# Substitutions in a minibinder against a peptidase C39-like domain

The starting design was an 88-residue minibinder that rested two of its helices against a largely loop-built surface of its target, a peptidase C39-like domain-containing protein from an unclassified Paenibacillus.

Target sequence: MACGPSTGAMIANYYKSKGYNIRGSSYYGSDAKLVNHLYSEMNSGMWGTTLTNFASGLFTHLRHNDSPTIWRGLAYSDSTAHFVEYKDAIYTDRPVTIRYDYFTNNPEDINYHFVVGMAYKAVNGSDYFGIKDPDGGPNNTSTNYYSWSSHSGDFAMHLTIPQY

Starting binder sequence: MSRKTILIIGAVILVILAKLLYDIVTKDDDDEESKKDKKKMEKLEEKANEILENPPDISENDIEALIEQTYNFIKHLWKRRQRRLAAR

The two are predicted to dock like this:
Amino acid sequence: MACGPSTGAMIANYYKSKGYNIRGSSYYGSDAKLVNHLYSEMNSGMWGTTLTNFASGLFTHLRHNDSPTIWRGLAYSDSTAHFVEYKDAIYTDRPVTIRYDYFTNNPEDINYHFVVGMAYKAVNGSDYFGIKDPDGGPNNTSTNYYSWSSHSGDFAMHLTIPQY
Amino acid sequence: MSRKTILIIGAVILVILAKLLYDIVTKDDDDEESKKDKKKMEKLEEKANEILENPPDISENDIEALIEQTYNFIKHLWKRRQRRLAAR
Repeated sequence: MACGPSTGAMIANYYKSKGYNIRGSSYYGSDAKLVNHLYSEMNSGMWGTTLTNFASGLFTHLRHNDSPTIWRGLAYSDSTAHFVEYKDAIYTDRPVTIRYDYFTNNPEDINYHFVVGMAYKAVNGSDYFGIKDPDGGPNNTSTNYYSWSSHSGDFAMHLTIPQY
Repeated sequence: MSRKTILIIGAVILVILAKLLYDIVTKDDDDEESKKDKKKMEKLEEKANEILENPPDISENDIEALIEQTYNFIKHLWKRRQRRLAAR
């Protein structure tokens, strides 16, 4: 439904919290109003948001204020070979947009679903990634960890990269 | 031909291809993955039918979303088939 715009709101609010000149929830008056604005910017519809429209709308949003920050994006339609890029984003404090084609924590929802990758860890030599699901709102603090090798073939990701 | 007409034709053809692959890949299976895949296939077919019944009611962006979802489902079916062949 609005999981793409909600994921975008989480990313916008995150970068605003880090001191970037970004229009966050307070600028629009509420989390819901920020999400609605991003919905329009991403050309979202009743069948969801494409990754291309997500990226285009997010960068339109991040660039609203006159800021020296230059925003760059990288997208991977299959994330399997790109754990190094994921880890680098997390290590450098850059949340990662993840779009599941199948939502593994809720098997009844087989439409594609956007979440935010914000963490990783290693357990007994296996790599895990940690996500925050926007279904809890754009400020959801819950982190669920999943095996990279088991899940990365099932999702695309978009790296949002501020360049100073 | 309009961009929307091109998208409609592409989406419908892609859903048809997904159905053909779905029938081959999921033949004679009755596990939890097959139940999930059946539900997904039905939703994609429903969306294709909505486009055919009322094209003006469906935006270009929603047709693009259907195309992306259908392509991702085809990729999933192919990966599923390779997994099950490898388990032999």

The binder's second and third helices, with the loop between them, gathered around target Trp47. The third helix continued past target Arg99, Tyr112, Asp101 and Tyr102. All structures were computer models, and effects on binding were predicted from them, not measured. Each variant was compared with the parent sequence, meaning the best design up to that point.

## The target-facing side of the third helix

The first variant was p.Glu68Leu. Binder Glu68 had formed a salt bridge with target Arg99, hydrogen-bonded to Tyr112 and the Leu51 backbone, and packed against Thr50. The variant was predicted to bind far worse. No reliable bound arrangement emerged, plausibly because leucine could supply neither the charge nor the hydrogen bonds.

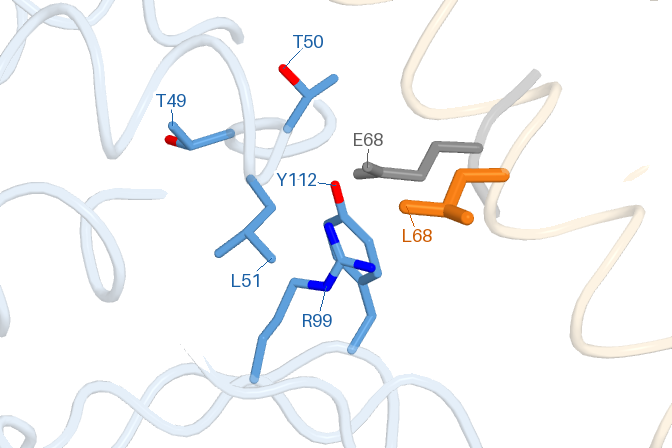
The p.Glu68Leu site near target Thr50, Leu51, Arg99 and Tyr112, with the old side chain gray, the new one orange and target residues blue. Only one of the repeated predictions is pictured each time, with dashes for its possible hydrogen bonds; the discussion ignores those that don't recur across predictions.

Farther along, p.Phe73Leu replaced a ring that lay against target Tyr102. Predicted binding was essentially unchanged, and the parent sequence was kept. Leucine also reached Tyr102, suggesting that this contact did not require an aromatic side chain.

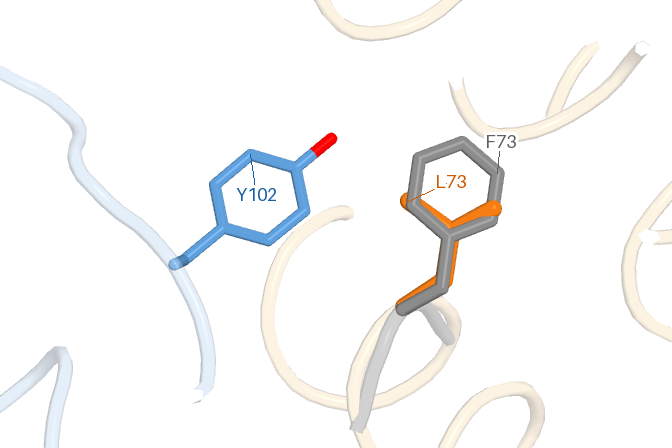
The p.Phe73Leu substitution beside target Tyr102.

## The second helix and the target's 102–111 stretch

The substitution p.Lys43Glu reversed the charge of a residue that had packed against target Ile110. This variant was predicted to bind better and became the parent sequence. Glu43 had no consistent partner, and binder Lys40 also left Ile110. However, binder Glu33 gained packing and a hydrogen bond with target Thr104, while the backbone of binder Lys36 bonded to target Tyr102. The benefit may therefore have come indirectly, from the helix settling differently.

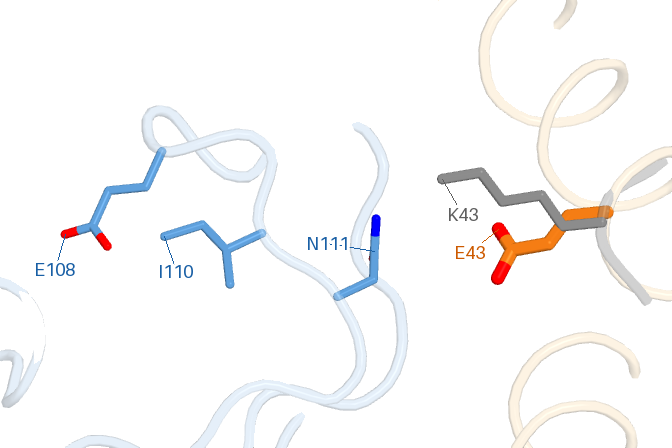
The p.Lys43Glu substitution with target Glu108, Ile110 and Asn111.

In p.Asp37Phe, the outgoing aspartate had hydrogen-bonded to target Tyr102 through both side chain and backbone. The variant was predicted to bind about as well as the parent sequence and was not retained. Phe37 and binder Lys36 packed against target Phe103, and binder Lys75 and His76 gained polar contacts with target Asp101. These gains may have been offset by the loss of the aspartate's bonds and of the contacts that binder Glu33 and Lys36 had made with target Thr104.

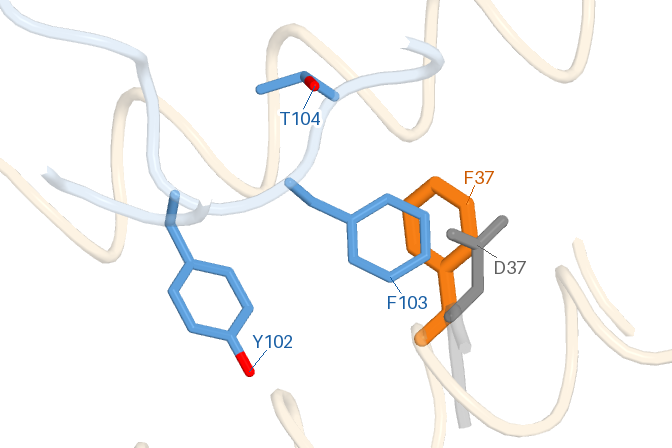
The p.Asp37Phe substitution with target Tyr102, Phe103 and Thr104.

The variant p.Lys40Gly removed a side chain that now rested on target Tyr102. Better binding was predicted, and the substitution was carried forward. Gly40 only grazed the tyrosine. Elsewhere, binder Lys79 gained a salt bridge with target Asp78, while binder Lys36 left target Thr104 and binder Asn61 lost its bond to the target Asn43 backbone. Glycine usually destabilizes helices, so the room it made near Tyr102 may have outweighed that cost, although the contacts did not establish this.

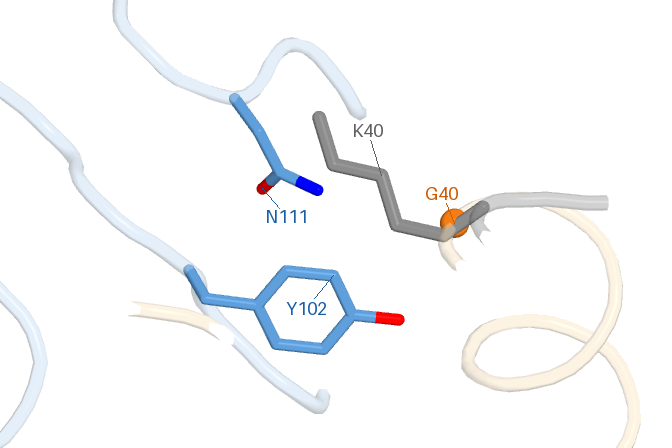
The p.Lys40Gly substitution with target Tyr102 and Asn111.

## Around target Trp47

Binder Leu66, altered in p.Leu66Ser, was among the side chains packed around target Trp47. The variant was predicted to bind worse and was set aside. Serine still touched the tryptophan, but a small polar group probably covered the ring less effectively. Binder Asp37 also lost a hydrogen bond to target Tyr102, while binder Lys36 regained target Thr104.

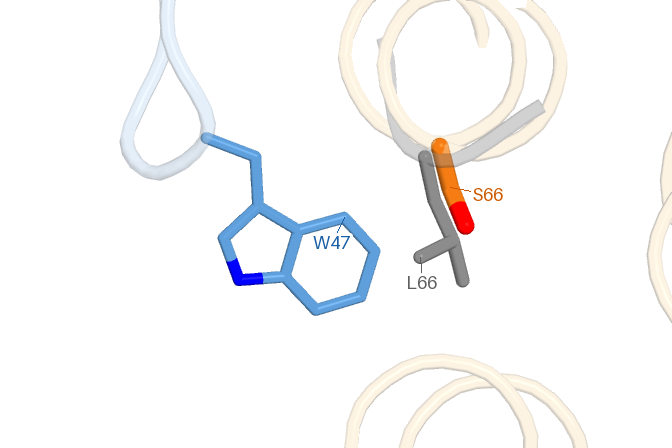
The p.Leu66Ser substitution beside target Trp47.

The substitution p.Lys47Glu changed a second-helix lysine that lay against the same tryptophan. Here the prediction was for much worse binding. Glutamate kept the packing, so the contacts alone did not explain the drop. Lysine's positive charge can interact favorably with an aromatic ring, an attraction that a carboxylate would have forfeited.

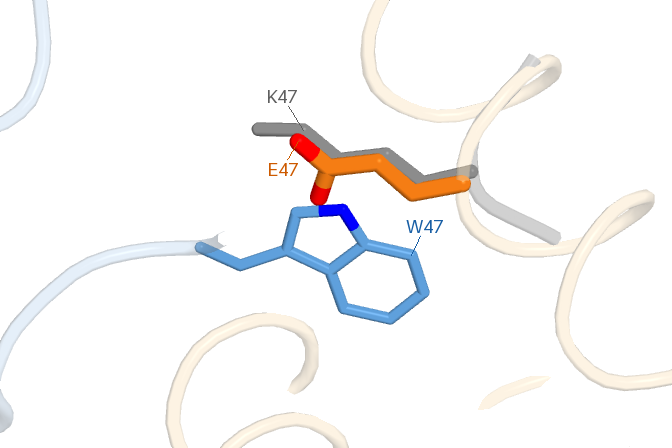
Binder substitution p.Lys47Glu next to target Trp47.

In p.Ala65Gln, a longer polar side chain replaced a methyl group tucked against target Trp47 and Tyr112. This variant was predicted to bind far worse. Gln65 hydrogen-bonded to the target backbone at Trp47 and Thr50 and packed along the intervening loop, but no longer touched Tyr112. Despite its added contacts, it was probably too large for the space.

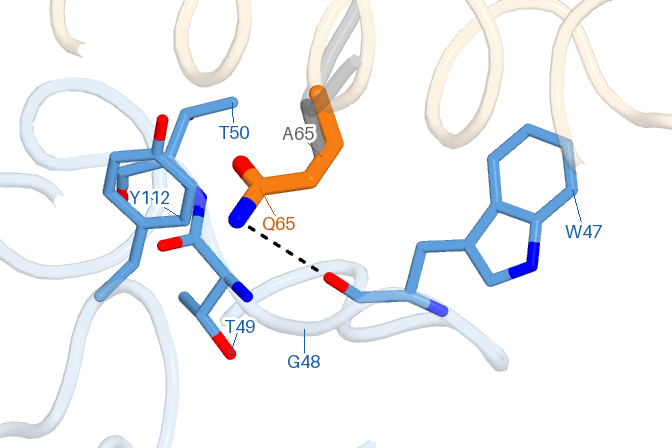
The p.Ala65Gln substitution with target Trp47, Gly48, Thr49, Thr50 and Tyr112.

## Between target Tyr102 and Tyr112

The variant p.Asn72Leu replaced an asparagine that had packed against target Asp101 and hydrogen-bonded to it. It was predicted to bind better and became the new parent sequence. Leu72 gave up the bond but packed against target Asp101, Tyr102 and Tyr112. Binder Leu44 and Gln69 also reached Tyr102, and the Gly40 backbone bonded to it. Binder Asp37 lost a bond to that tyrosine, His76 left it, and Ala65 left Tyr112. A nonpolar side chain apparently suited the space between the rings better than an amide.

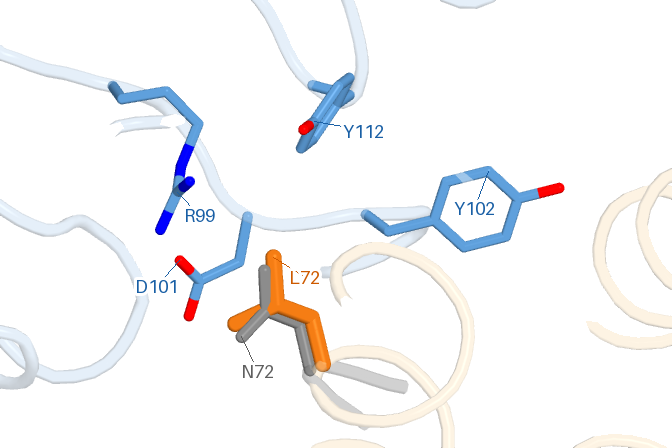
The p.Asn72Leu substitution with target Arg99, Asp101, Tyr102 and Tyr112.

One helical turn away, p.Gln69Trp replaced a glutamine that touched both target tyrosines and hydrogen-bonded to the Trp47 backbone. Much worse binding was predicted. Trp69 packed against all these aromatic residues but lacked the backbone bond. Binder Gly40 and Leu44 lost target Tyr102, and Glu68 lost its packing on Tyr112, suggesting that the bulky ring also disturbed its neighbors.

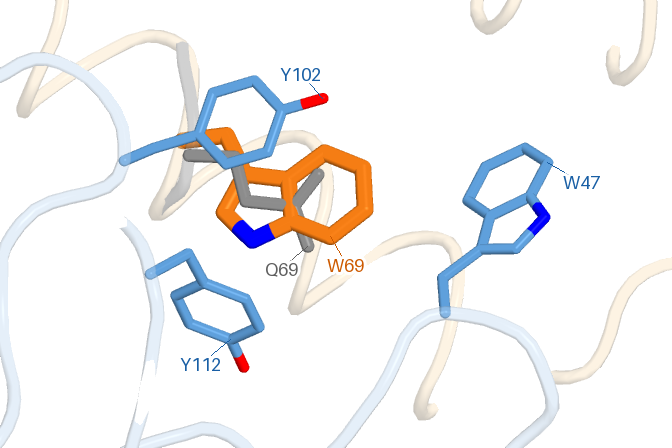
The p.Gln69Trp substitution among target Trp47, Tyr102 and Tyr112.

## The start of the third helix and the preceding loop

Before p.Asn61Asp, binder Asn61 had packed against target Asn43 and hydrogen-bonded to Asn53. The substitution made little difference to predicted binding and was not adopted. Aspartate, nearly identical in shape, preserved both interactions, which probably explained why its charge was tolerated.

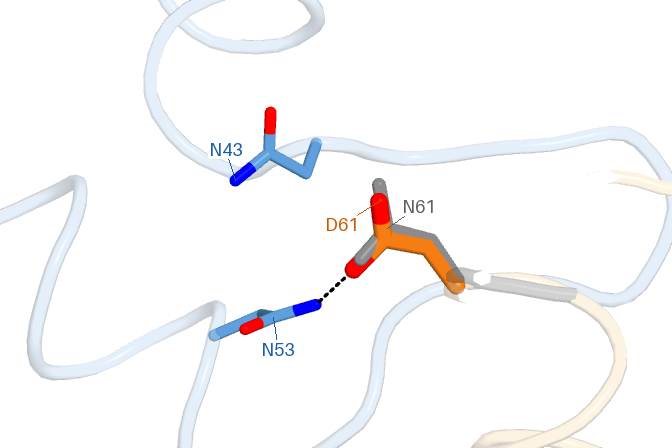
The p.Asn61Asp substitution with target Asn43 and Asn53.

In the binder loop, p.Ile58Tyr enlarged a residue that rested on target Trp47. The variant was predicted to bind far worse. Tyr58 touched target Met46 as well as Trp47, and binder Asn61 regained its bond to the target Asn43 backbone. However, binder Glu50 left Trp47, and binder Asp62 lost both its packing on target Gly45 and its bond to the Trp47 backbone. The larger ring seemed to have displaced an arrangement that already fitted.

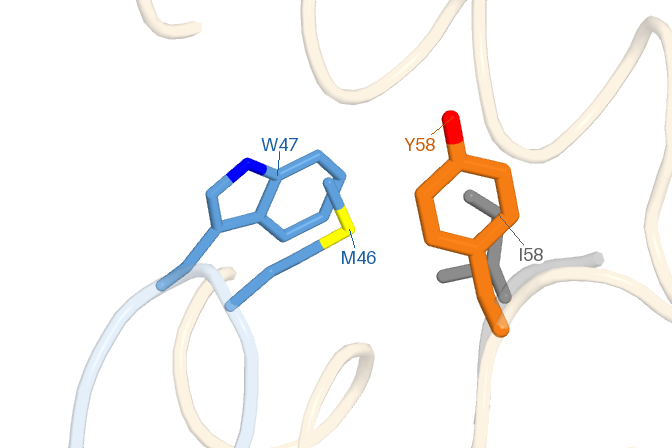
The p.Ile58Tyr substitution beside target Met46 and Trp47.

## The middle of the third helix

The substitution p.Gln69Pro again removed the glutamine that linked the target's Trp47 backbone with Tyr102 and Tyr112. This variant was also predicted to bind much worse. Modeling gave no dependable placement on the target. Like tryptophan, proline could not reproduce the glutamine's hydrogen bond, and it may additionally have distorted the helix.

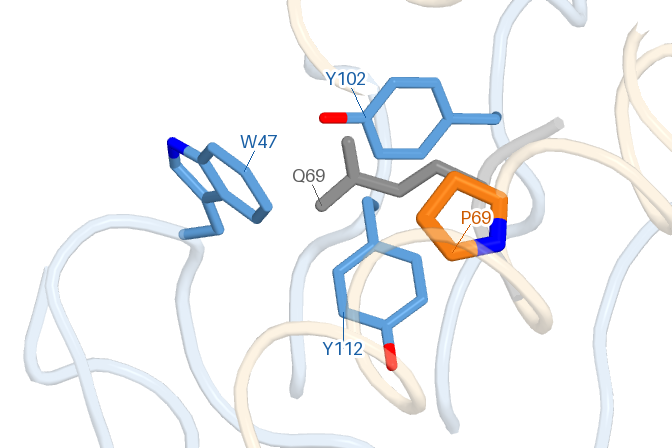
The p.Gln69Pro substitution with target Trp47, Tyr102 and Tyr112.

With p.Glu68Met, a flexible, uncharged chain replaced the glutamate that engaged target Arg99, Tyr112, Thr50 and Leu51. Predicted binding was far worse. Met68 merely brushed Arg99, and binder Leu72 lost target Tyr102, although binder Asn61 bonded again to the target Asn43 backbone. Flexibility apparently could not make up for the missing carboxylate.

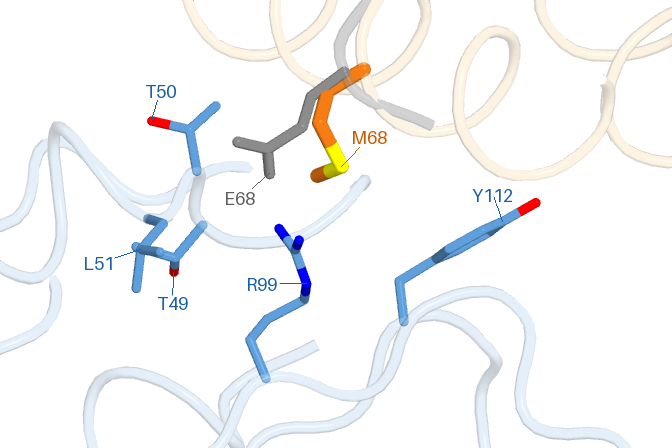
The p.Glu68Met substitution with target Thr50, Leu51, Arg99 and Tyr112.

The variant p.Glu68Arg put a positive residue in place of the same salt-bridging glutamate. It too was predicted to bind far worse. Arg68 sat close to the like charge of target Arg99, and binder His76 lost its packing on target Thr104. Repulsion probably contributed, but the feature shared with leucine and methionine was the loss of glutamate's polar network.

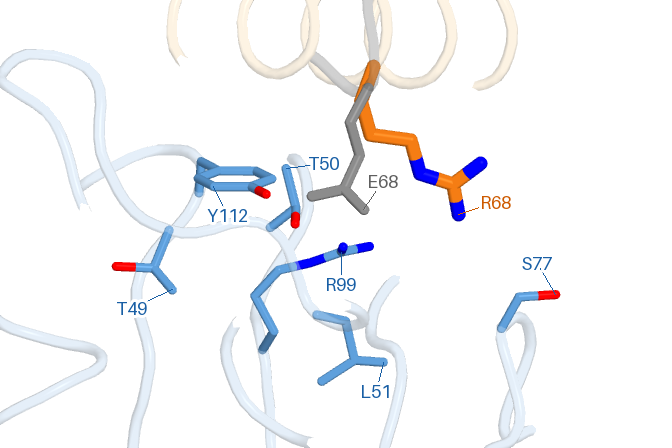
The p.Glu68Arg substitution with target Thr50, Leu51, Ser77, Arg99 and Tyr112.

The substitution p.Glu64Ser shortened a glutamate that had only skimmed target Thr50 and Asn53. Predicted binding stayed about the same, so the parent sequence stood. Serine kept a faint contact with Thr50, suggesting that this position had contributed little.

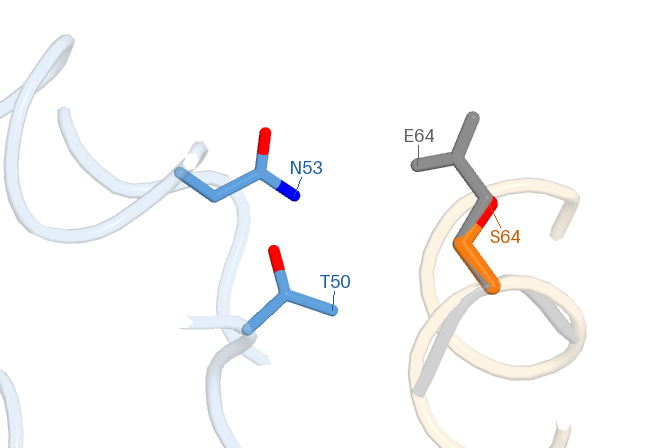
The p.Glu64Ser substitution near target Thr50 and Asn53.

## The resulting interface

The best design carried p.Lys40Gly + p.Lys43Glu + p.Asn72Leu. It was predicted to bind far better than the starting design, and its interface was modeled with confidence.

Final binder sequence: MSRKTILIIGAVILVILAKLLYDIVTKDDDDEESKKDKKGMEELEEKANEILENPPDISENDIEALIEQTYLFIKHLWKRRQRRLAAR

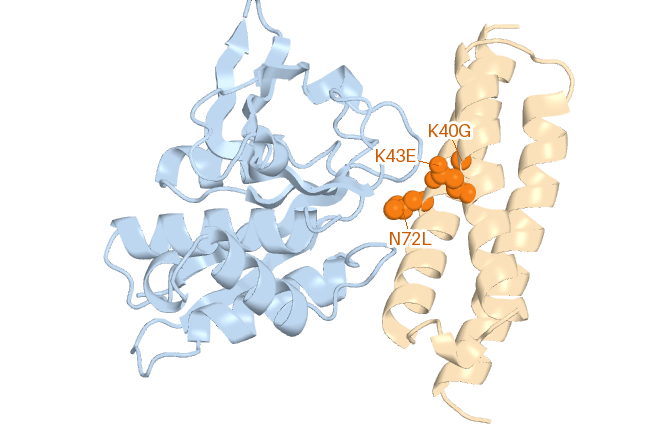
The whole final complex, with the target pale blue, the binder pale orange and side chains that differ from the start as orange spheres.

The predictions favored a close-fitting enclosure for target Trp47: lysine at binder position 47, isoleucine at 58, a small alanine at 65 and a nonpolar leucine at 66. Binder Glu50, Ile51 and Asp62 completed this enclosure but were not varied. They also favored glutamate at binder position 68, facing target Arg99 and Tyr112, and glutamine at 69, bonded to the target Trp47 backbone.

Near target Tyr102, the models preferred leucine at binder position 72 and glycine over lysine at 40. They also preferred glutamate over lysine at 43, which ended up against target Phe103. Binder positions 37, 61, 64 and 73 tolerated the replacements tried.

The predictions argued against added bulk at binder positions 58, 65 and 69, proline at 69, a negative charge at 47, a small polar residue at 66, and loss of the carboxylate at 68. Extra contacts brought no predicted advantage when they came at the expense of the existing fit around target Trp47.